Designing a minibinder for DnaJ homolog subfamily C member 24

A surface that mixes hydrocarbon with charge poses a chemical problem. A binder gains by covering nonpolar side chains, but pays for stripping water from nearby charges unless it offers them partners. Here that surface belongs to DnaJ homolog subfamily C member 24, from jawed vertebrates, and the binder is a 63-residue miniprotein with two helices joined by a loop.

Target sequence: MMAFEQIPKKDWYSILGADPSASVSDLKQKYQKLVLMYHPDKQSADVPAGTVEECIQKFIEIDQAWKILGNEETKREYDLQRREDDLRNMGPVDAQVYLEEMCWNEEDHSFSLSCRCGGKYSVSKDEAEDVTLISCDTCSLIIELLHSG

Starting binder: DDDSEEELEELIAQYAQIIIILKEIIEDFEEDDDDDDEYLEKLKELYKKYKKKFEKLIEKLIS

Modelled complex:
Amino acid sequence: MMAFEQIPKKDWYSILGADPSASVSDLKQKYQKLVLMYHPDKQSADVPAGTVEECIQKFIEIDQAWKILGNEETKREYDLQRREDDLRNMGPVDAQVYLEEMCWNEEDHSFSLSCRCGGKYSVSKDEAEDVTLISCDTCSLIIELLHSG
Amino acid sequence: DDDSEEELEELIAQYAQIIIILKEIIEDFEEDDDDDDEYLEKLKELYKKYKKKFEKLIEKLIS
Repeated sequence: MMAFEQIPKKDWYSILGADPSASVSDLKQKYQKLVLMYHPDKQSADVPAGTVEECIQKFIEIDQAWKILGNEETKREYDLQRREDDLRNMGPVDAQVYLEEMCWNEEDHSFSLSCRCGGKYSVSKDEAEDVTLISCDTCSLIIELLHSG
Repeated sequence: DDDSEEELEELIAQYAQIIIILKEIIEDFEEDDDDDDEYLEKLKELYKKYKKKFEKLIEKLIS
């Protein structure tokens, strides 16, 4: 970690001008268009004042974005990190619980735990192994789901 | 002038970065098999233009 400055987090979807729900095929089209559009060769025979450095910055950003979003595995990891960051920014973690401490609901195939506000935390069985944070359905509290192993 | 030479050296470094990035992009598309051959050809032409500009800047620096 940096000792005194944090590296700004880039929104790679915004750099490609794409919606986060875009498919990899759509992201590829955006990337290819940008590589050809922001190039100094496309604008004029003469290099405008201050534009070469700006185009180089765009090339670097576009390439970095594609290295993350153009591979399904790296895109998945990036999207998961964004979701975790969003949840951690919503509020403090109220408790850490193991899945065994939650109540099983056979009809919904889900695990639940009562929130101290009167609402509840819930997660489906199918999602339980992928989820680290669960938000209350009524208030802004969040719990951390701990996994054994 | 020292300022003019520093600006030339910075520009040379910037073109080198573009050349490296374009080479990586071209290699990635050549590896993928589902290539758009027309797009790949445009990339290679662009790479050659930047390489040519880079070489001219190097000649200017060492002249």

All structures and binding effects here are computational predictions, not laboratory measurements. Each design is made from the working design, the best so far, and compared with it. The replacements are always in the binder. The starting sequence is the first working design, and it cannot be placed on the target with confidence.

Design 1. I21L exchanges one branched hydrocarbon for its isomer in the binder's first helix, with no reliable contacts known for I21. Predicted binding after I21L is on par with that of the working design. The placement stays uncertain, so we learn little about this position and keep isoleucine.

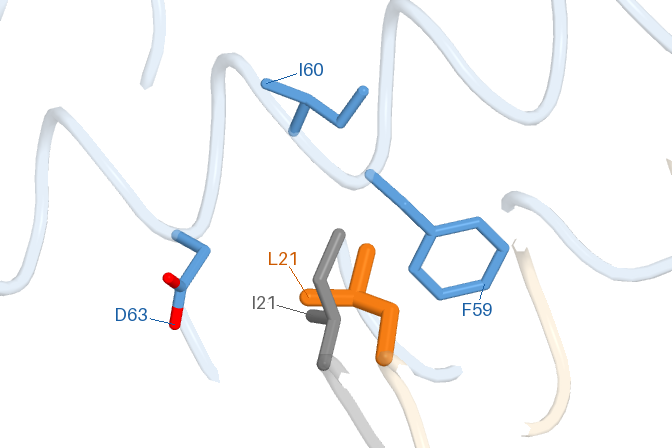
I21L near target F59, I60 and D63, with the old side chain in gray, the new one in orange and target residues in blue. Here and below, any dashes link polar atoms that lie close in one sampled model; a bond that most other predictions lack is treated as absent in the text.

Design 2. Y39R puts a positive charge in the second helix, in place of an aromatic ring whose partners are likewise unknown. Swapping in Y39R is expected to leave a weaker binder. There is still no dependable pose, so contacts cannot explain the loss, and tyrosine stays.

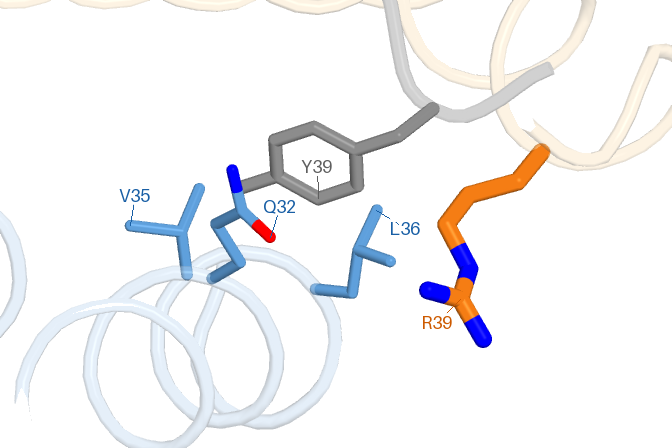
Y39R with target Q32, V35 and L36.

Design 3. L43I/L46M changes two leucines, neither with established contacts, about a turn apart on the second helix. The change seems to help predicted binding, and this becomes the working design. A defined interface now appears: I43 grazes target V35 and L36, while M46 lies against V35, L36, Y38, H39 and P40. Flexible methionine may fit this uneven surface better than leucine, though the two replacements share the credit.

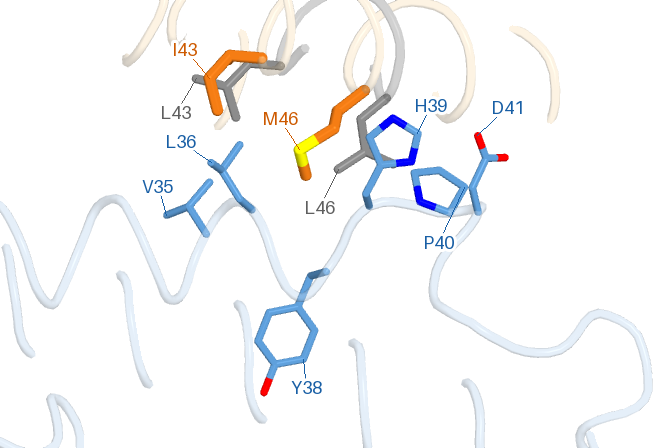
L43I/L46M with target V35, L36, Y38, H39, P40 and D41.

Design 4. Q17W/I43L enlarges Q17, which rests on target I60, and reverses the replacement at 43, which lightly touches target V35 and L36. The model suggests that the pair leaves affinity lower than before. W17 still reaches only I60, and L43 brushes V35 alone. The large ring apparently finds nothing extra to cover, but either replacement could be responsible, and both are dropped.

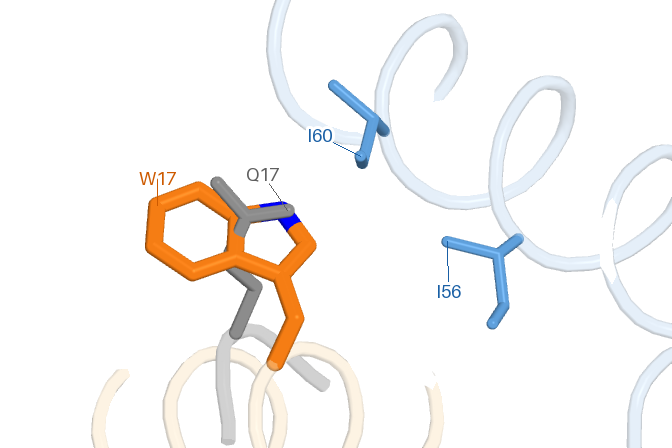
Q17W with target I56 and I60.

Design 5. Q14R/E24W alters two sites on the first helix. Q14 hydrogen-bonds to target E53 and lies against E53 and I56, while E24 just reaches target K67. Computed binding after Q14R/E24W is worse than that of the working design, and the pose becomes unreliable. Arginine might seem a natural partner for E53, but complementary charge helps only if the geometry permits it. We cannot tell which replacement does the harm, and keep neither.

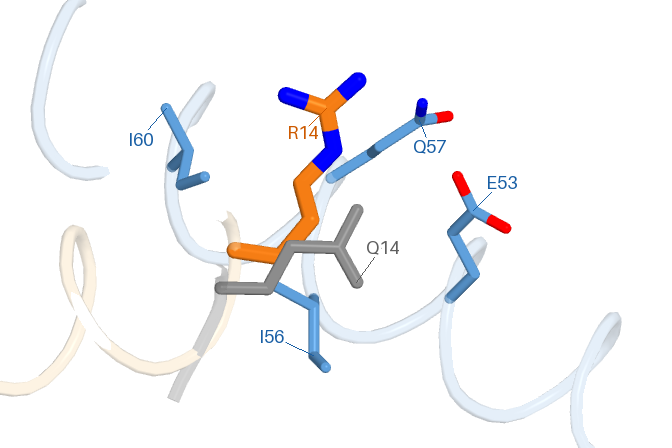
Q14R with target E53, I56, Q57 and I60.

Design 6. In E10R/Q17Y/I21W, the outgoing E10 sits near the like charge of target E53, Q17 touches target I60, and I21 fits against target F59, I60 and D63. These swaps are predicted to give a weaker binder and are discarded. R10 finds no lasting partner, Y17 stays on I60, and W21 keeps F59 but trades I60 and D63 for V35. Binder K53 gains target P40, but L22 loses target F59 and Y39 loses its hydrogen bond to the target's Q32 backbone. The bulky rings may shift the whole binder.

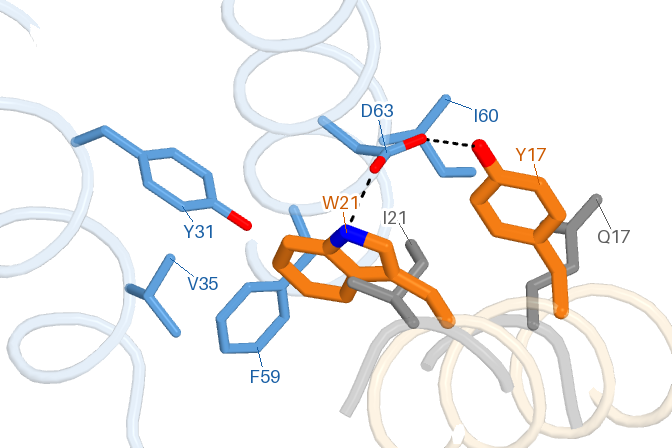
Q17Y/I21W with target Y31, V35, F59, I60 and D63.

Design 7. I21T/Y39F/I43Y touches both helices. I21 covers target F59, I60 and D63, Y39 lies on target Q32 and L36 and bonds to the Q32 backbone, and I43 skims target V35 and L36. The change seems to hurt predicted binding badly, and is rejected. No trustworthy pose remains. A small polar threonine may cover the hydrophobic patch poorly, or tyrosine may crowd position 43, but the causes cannot be separated.

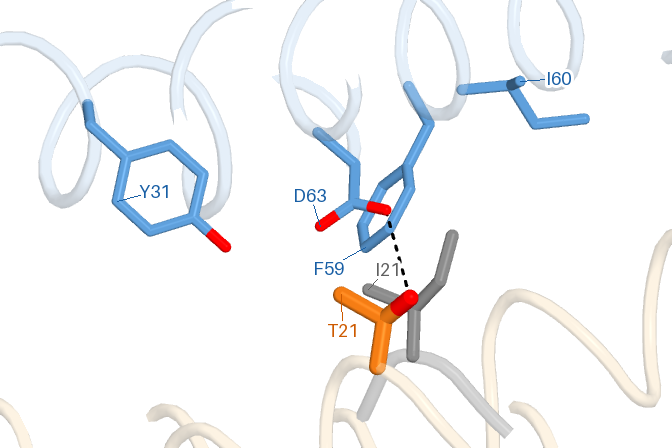
I21T with target Y31, F59, I60 and D63.

Design 8. E7Y/I18M/Y39F replaces E7, which has no persistent contact, I18, which sits on target I56 and F59, and Y39, with its target partners Q32 and L36. The model suggests that affinity ends up higher than before, so all three are carried forward. Y7 has no stable partner in this model, M18 keeps I56 and F59, and F39 gives up the backbone hydrogen bond while adding V35. Elsewhere, binder L11 meets target V52, F29 meets Y31, and D36 forms a salt bridge with K28, although I25 and M46 leave V35. The binder seems to reseat itself, with no single replacement clearly responsible. Y39F also appears in design 7, which shows how little a combined result says about one member.

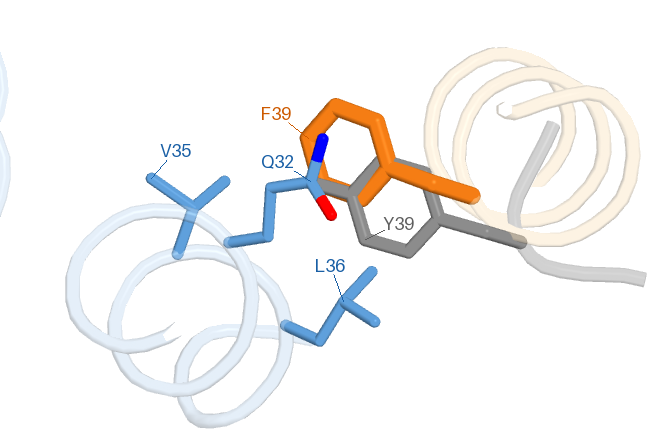
Y39F with target Q32, V35 and L36.

Design 9. F29W enlarges the ring at the end of the first helix, where F29 leans on target K28 and Y31. Predicted binding after F29W is better than that of the working design, and tryptophan is adopted. W29 keeps both partners and adds Q32 and W66, so the broader ring probably covers surface that phenylalanine leaves open. Farther away, binder M18 gains target P40 and Y50 hydrogen-bonds to H39. Binder E45 moves away from H39 and the like charge of D41, and M46 leaves L36. These shifts may also contribute.

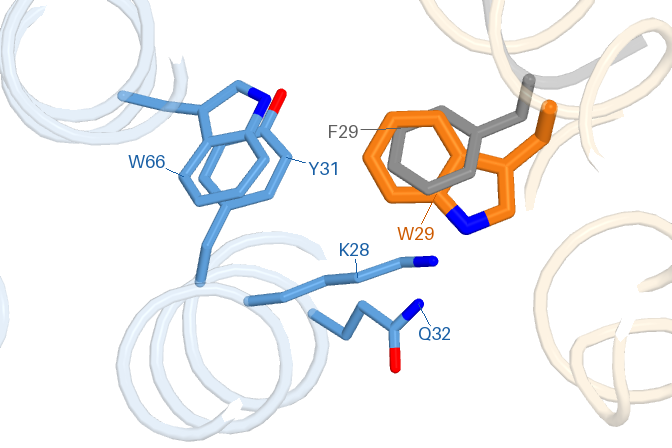
F29W with target K28, Y31, Q32 and W66.

Design 10. I21L returns, now with I21 seated against target F59, I60 and D63. Swapping in I21L is expected to leave a weaker binder, so isoleucine remains. L21 holds F59 and I60 but not D63. Binder M18 loses target P40, Y50 loses H39, and E45 again approaches D41, despite some new packing by I43 and K49. The position of the branch appears to matter once there is a defined fit to disturb, which could explain why design 1 shows no difference.

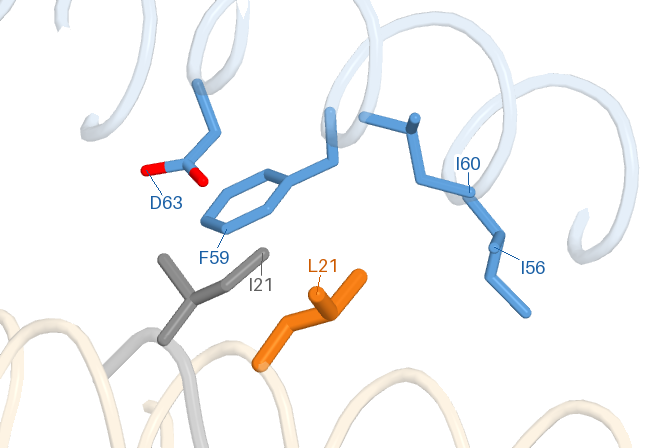
I21L with target I56, F59, I60 and D63.

Design 11. D36E lengthens an acidic loop residue that hydrogen-bonds to target Q32. The change seems to do nothing to predicted binding, and D36 is retained. E36 makes only glancing contact with Q32. The lost bond is probably worth little, as is common where water competes for both partners.

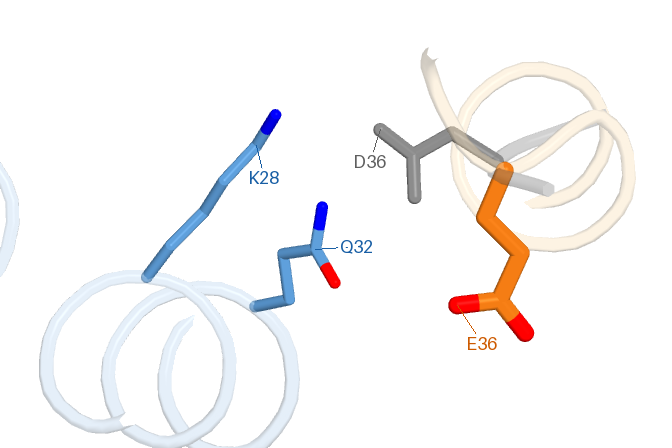
D36E with target K28 and Q32.

Design 12. Y7M/Q14N/E24M spans the first helix. In the working design, Y7 now rests on target E53, Q14 lies on E53 and I56, and E24 forms a salt bridge with target K67 while sitting near the negative D63. The model suggests that these replacements lower affinity, and none is kept. Neither methionine finds a steady contact, while N14 touches V52, E53 and I56. Binder D28 takes over the bridge to K67, but M18 loses target P40, I21 loses D63, and Y50 loses its bond to H39. Relieving the repulsion at 24 apparently does not make up for the combined disturbance.

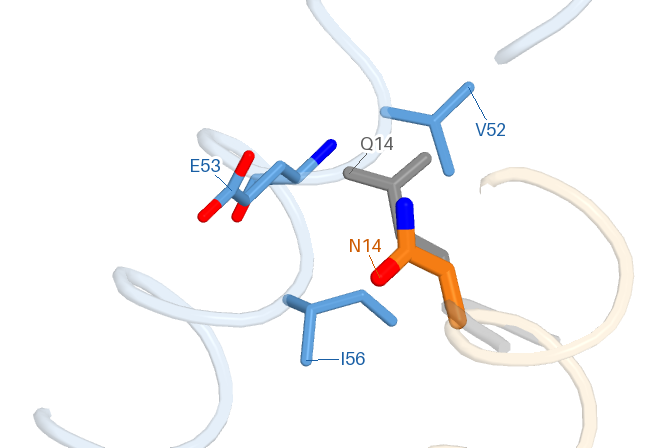
Q14N with target V52, E53 and I56, the old binder laid onto the new pose.

Design 13. L22R/D34V replaces L22, which touches target F59, and loop residue D34, which has no regular partner. Computed binding after L22R/D34V is far worse than that of the working design, and the pair is set aside. R22 still meets F59 and V34 grazes target K28, but binder Y15 loses target V52, I21 loses I60, and I43 loses L36. Burying a charge against an aromatic patch is the likelier cost, although the loop replacement is not tested alone.

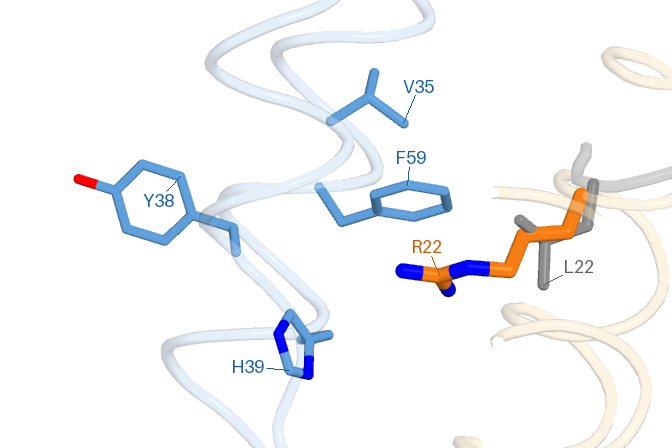
L22R with target V35, Y38, H39 and F59.

Design 14. M46I puts a branched side chain where methionine lies against target H39. Swapping in M46I is predicted to leave a much weaker binder, so methionine stays. I46 still touches H39, yet binder Y50 loses its hydrogen bond to H39 and its contact with D41, and the distant W29 loses target W66. Branching next to the backbone may keep the helix from settling closely. A need for an unbranched chain would also fit design 3, where leucine leaves this position.

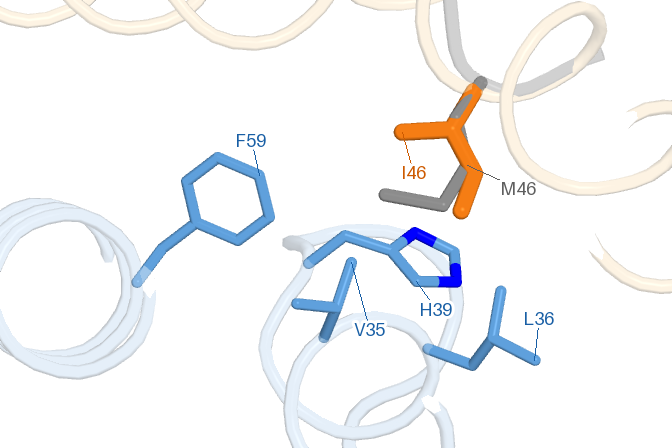
M46I with target V35, L36, H39 and F59.

Design 15. I21Y/F39Y introduces two tyrosines, one where I21 meets target F59, I60 and D63, and one where F39 meets target Q32 and L36. The change seems to hurt predicted binding severely, and is not adopted. Y39 keeps the same partners, but Y21 loses I60. Binder Q17 also loses I60, M18 loses P40, and L22 loses F59, while M46 and K49 gain contacts. This suggests that a ring at 21 pries the first helix away, though the added hydroxyl at 39 may share the blame.

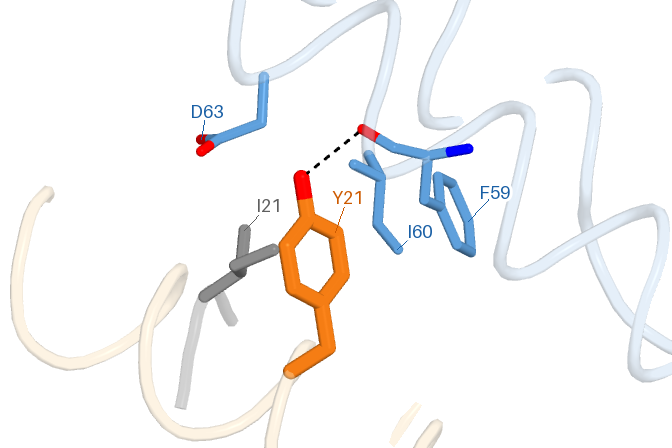
I21Y with target F59, I60 and D63.

Design 16. K53R changes the positive group on the second helix that forms a salt bridge with target D41. The model suggests that K53R leaves affinity higher than before, and it is carried forward. R53 keeps the bridge, and its flat guanidinium group may hold the carboxylate more firmly. On the first helix, Y7 now hydrogen-bonds to target E53, L11 lies against it, and Q14 bonds to its backbone, so the benefit may extend across the interface.

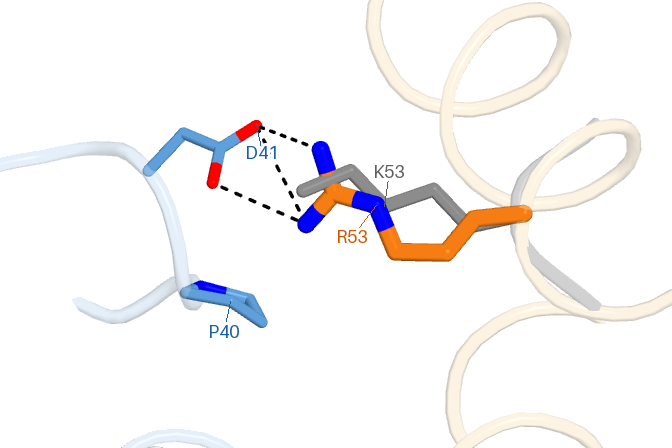
K53R with target P40 and D41.

Design 16 is the best overall. It carries E7Y/I18M/F29W/Y39F/L43I/L46M/K53R, has a confidently modelled interface, and is predicted to bind far better than the start.

Final binder: DDDSEEYLEELIAQYAQMIIILKEIIEDWEEDDDDDDEFLEKIKEMYKKYKKRFEKLIEKLIS

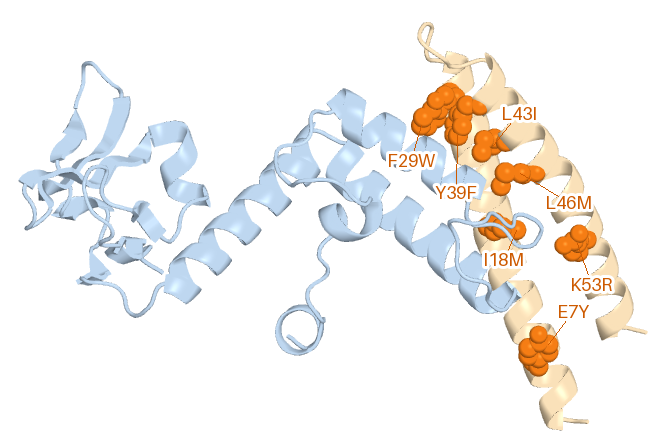
The final complex, with the target in pale blue, the binder in pale orange and side chains that differ from the start as orange spheres.

The predictions favor a hydrophobic center of closely fitted aliphatic side chains. Binder M18, I21 and L22 together cover target P40, I56, F59 and I60, with Y15 alongside on P40, V52 and I56. On the second helix, F39 and I43 cover the area around target L36, and flexible M46 meets H39. Broad aromatic bulk is favored at 29, where tryptophan spans target K28, Y31, Q32 and W66.

Around this center, the models favor matched polar partners: binder Y50 for target H39 and the D41 backbone, K49 and especially arginine at 53 for D41, Y7 and Q14 for E53, and acidic E24 and D32 for K67 and K28. Loop position 36 accepts either acid. The clearest replacements to avoid are isoleucine at 46 and leucine at 21, each unfavorable alone in the seated binder. With less certainty, because they appear only in combinations, the predictions also argue against rings at 17 or 21, threonine at 21, and a positive charge at 22.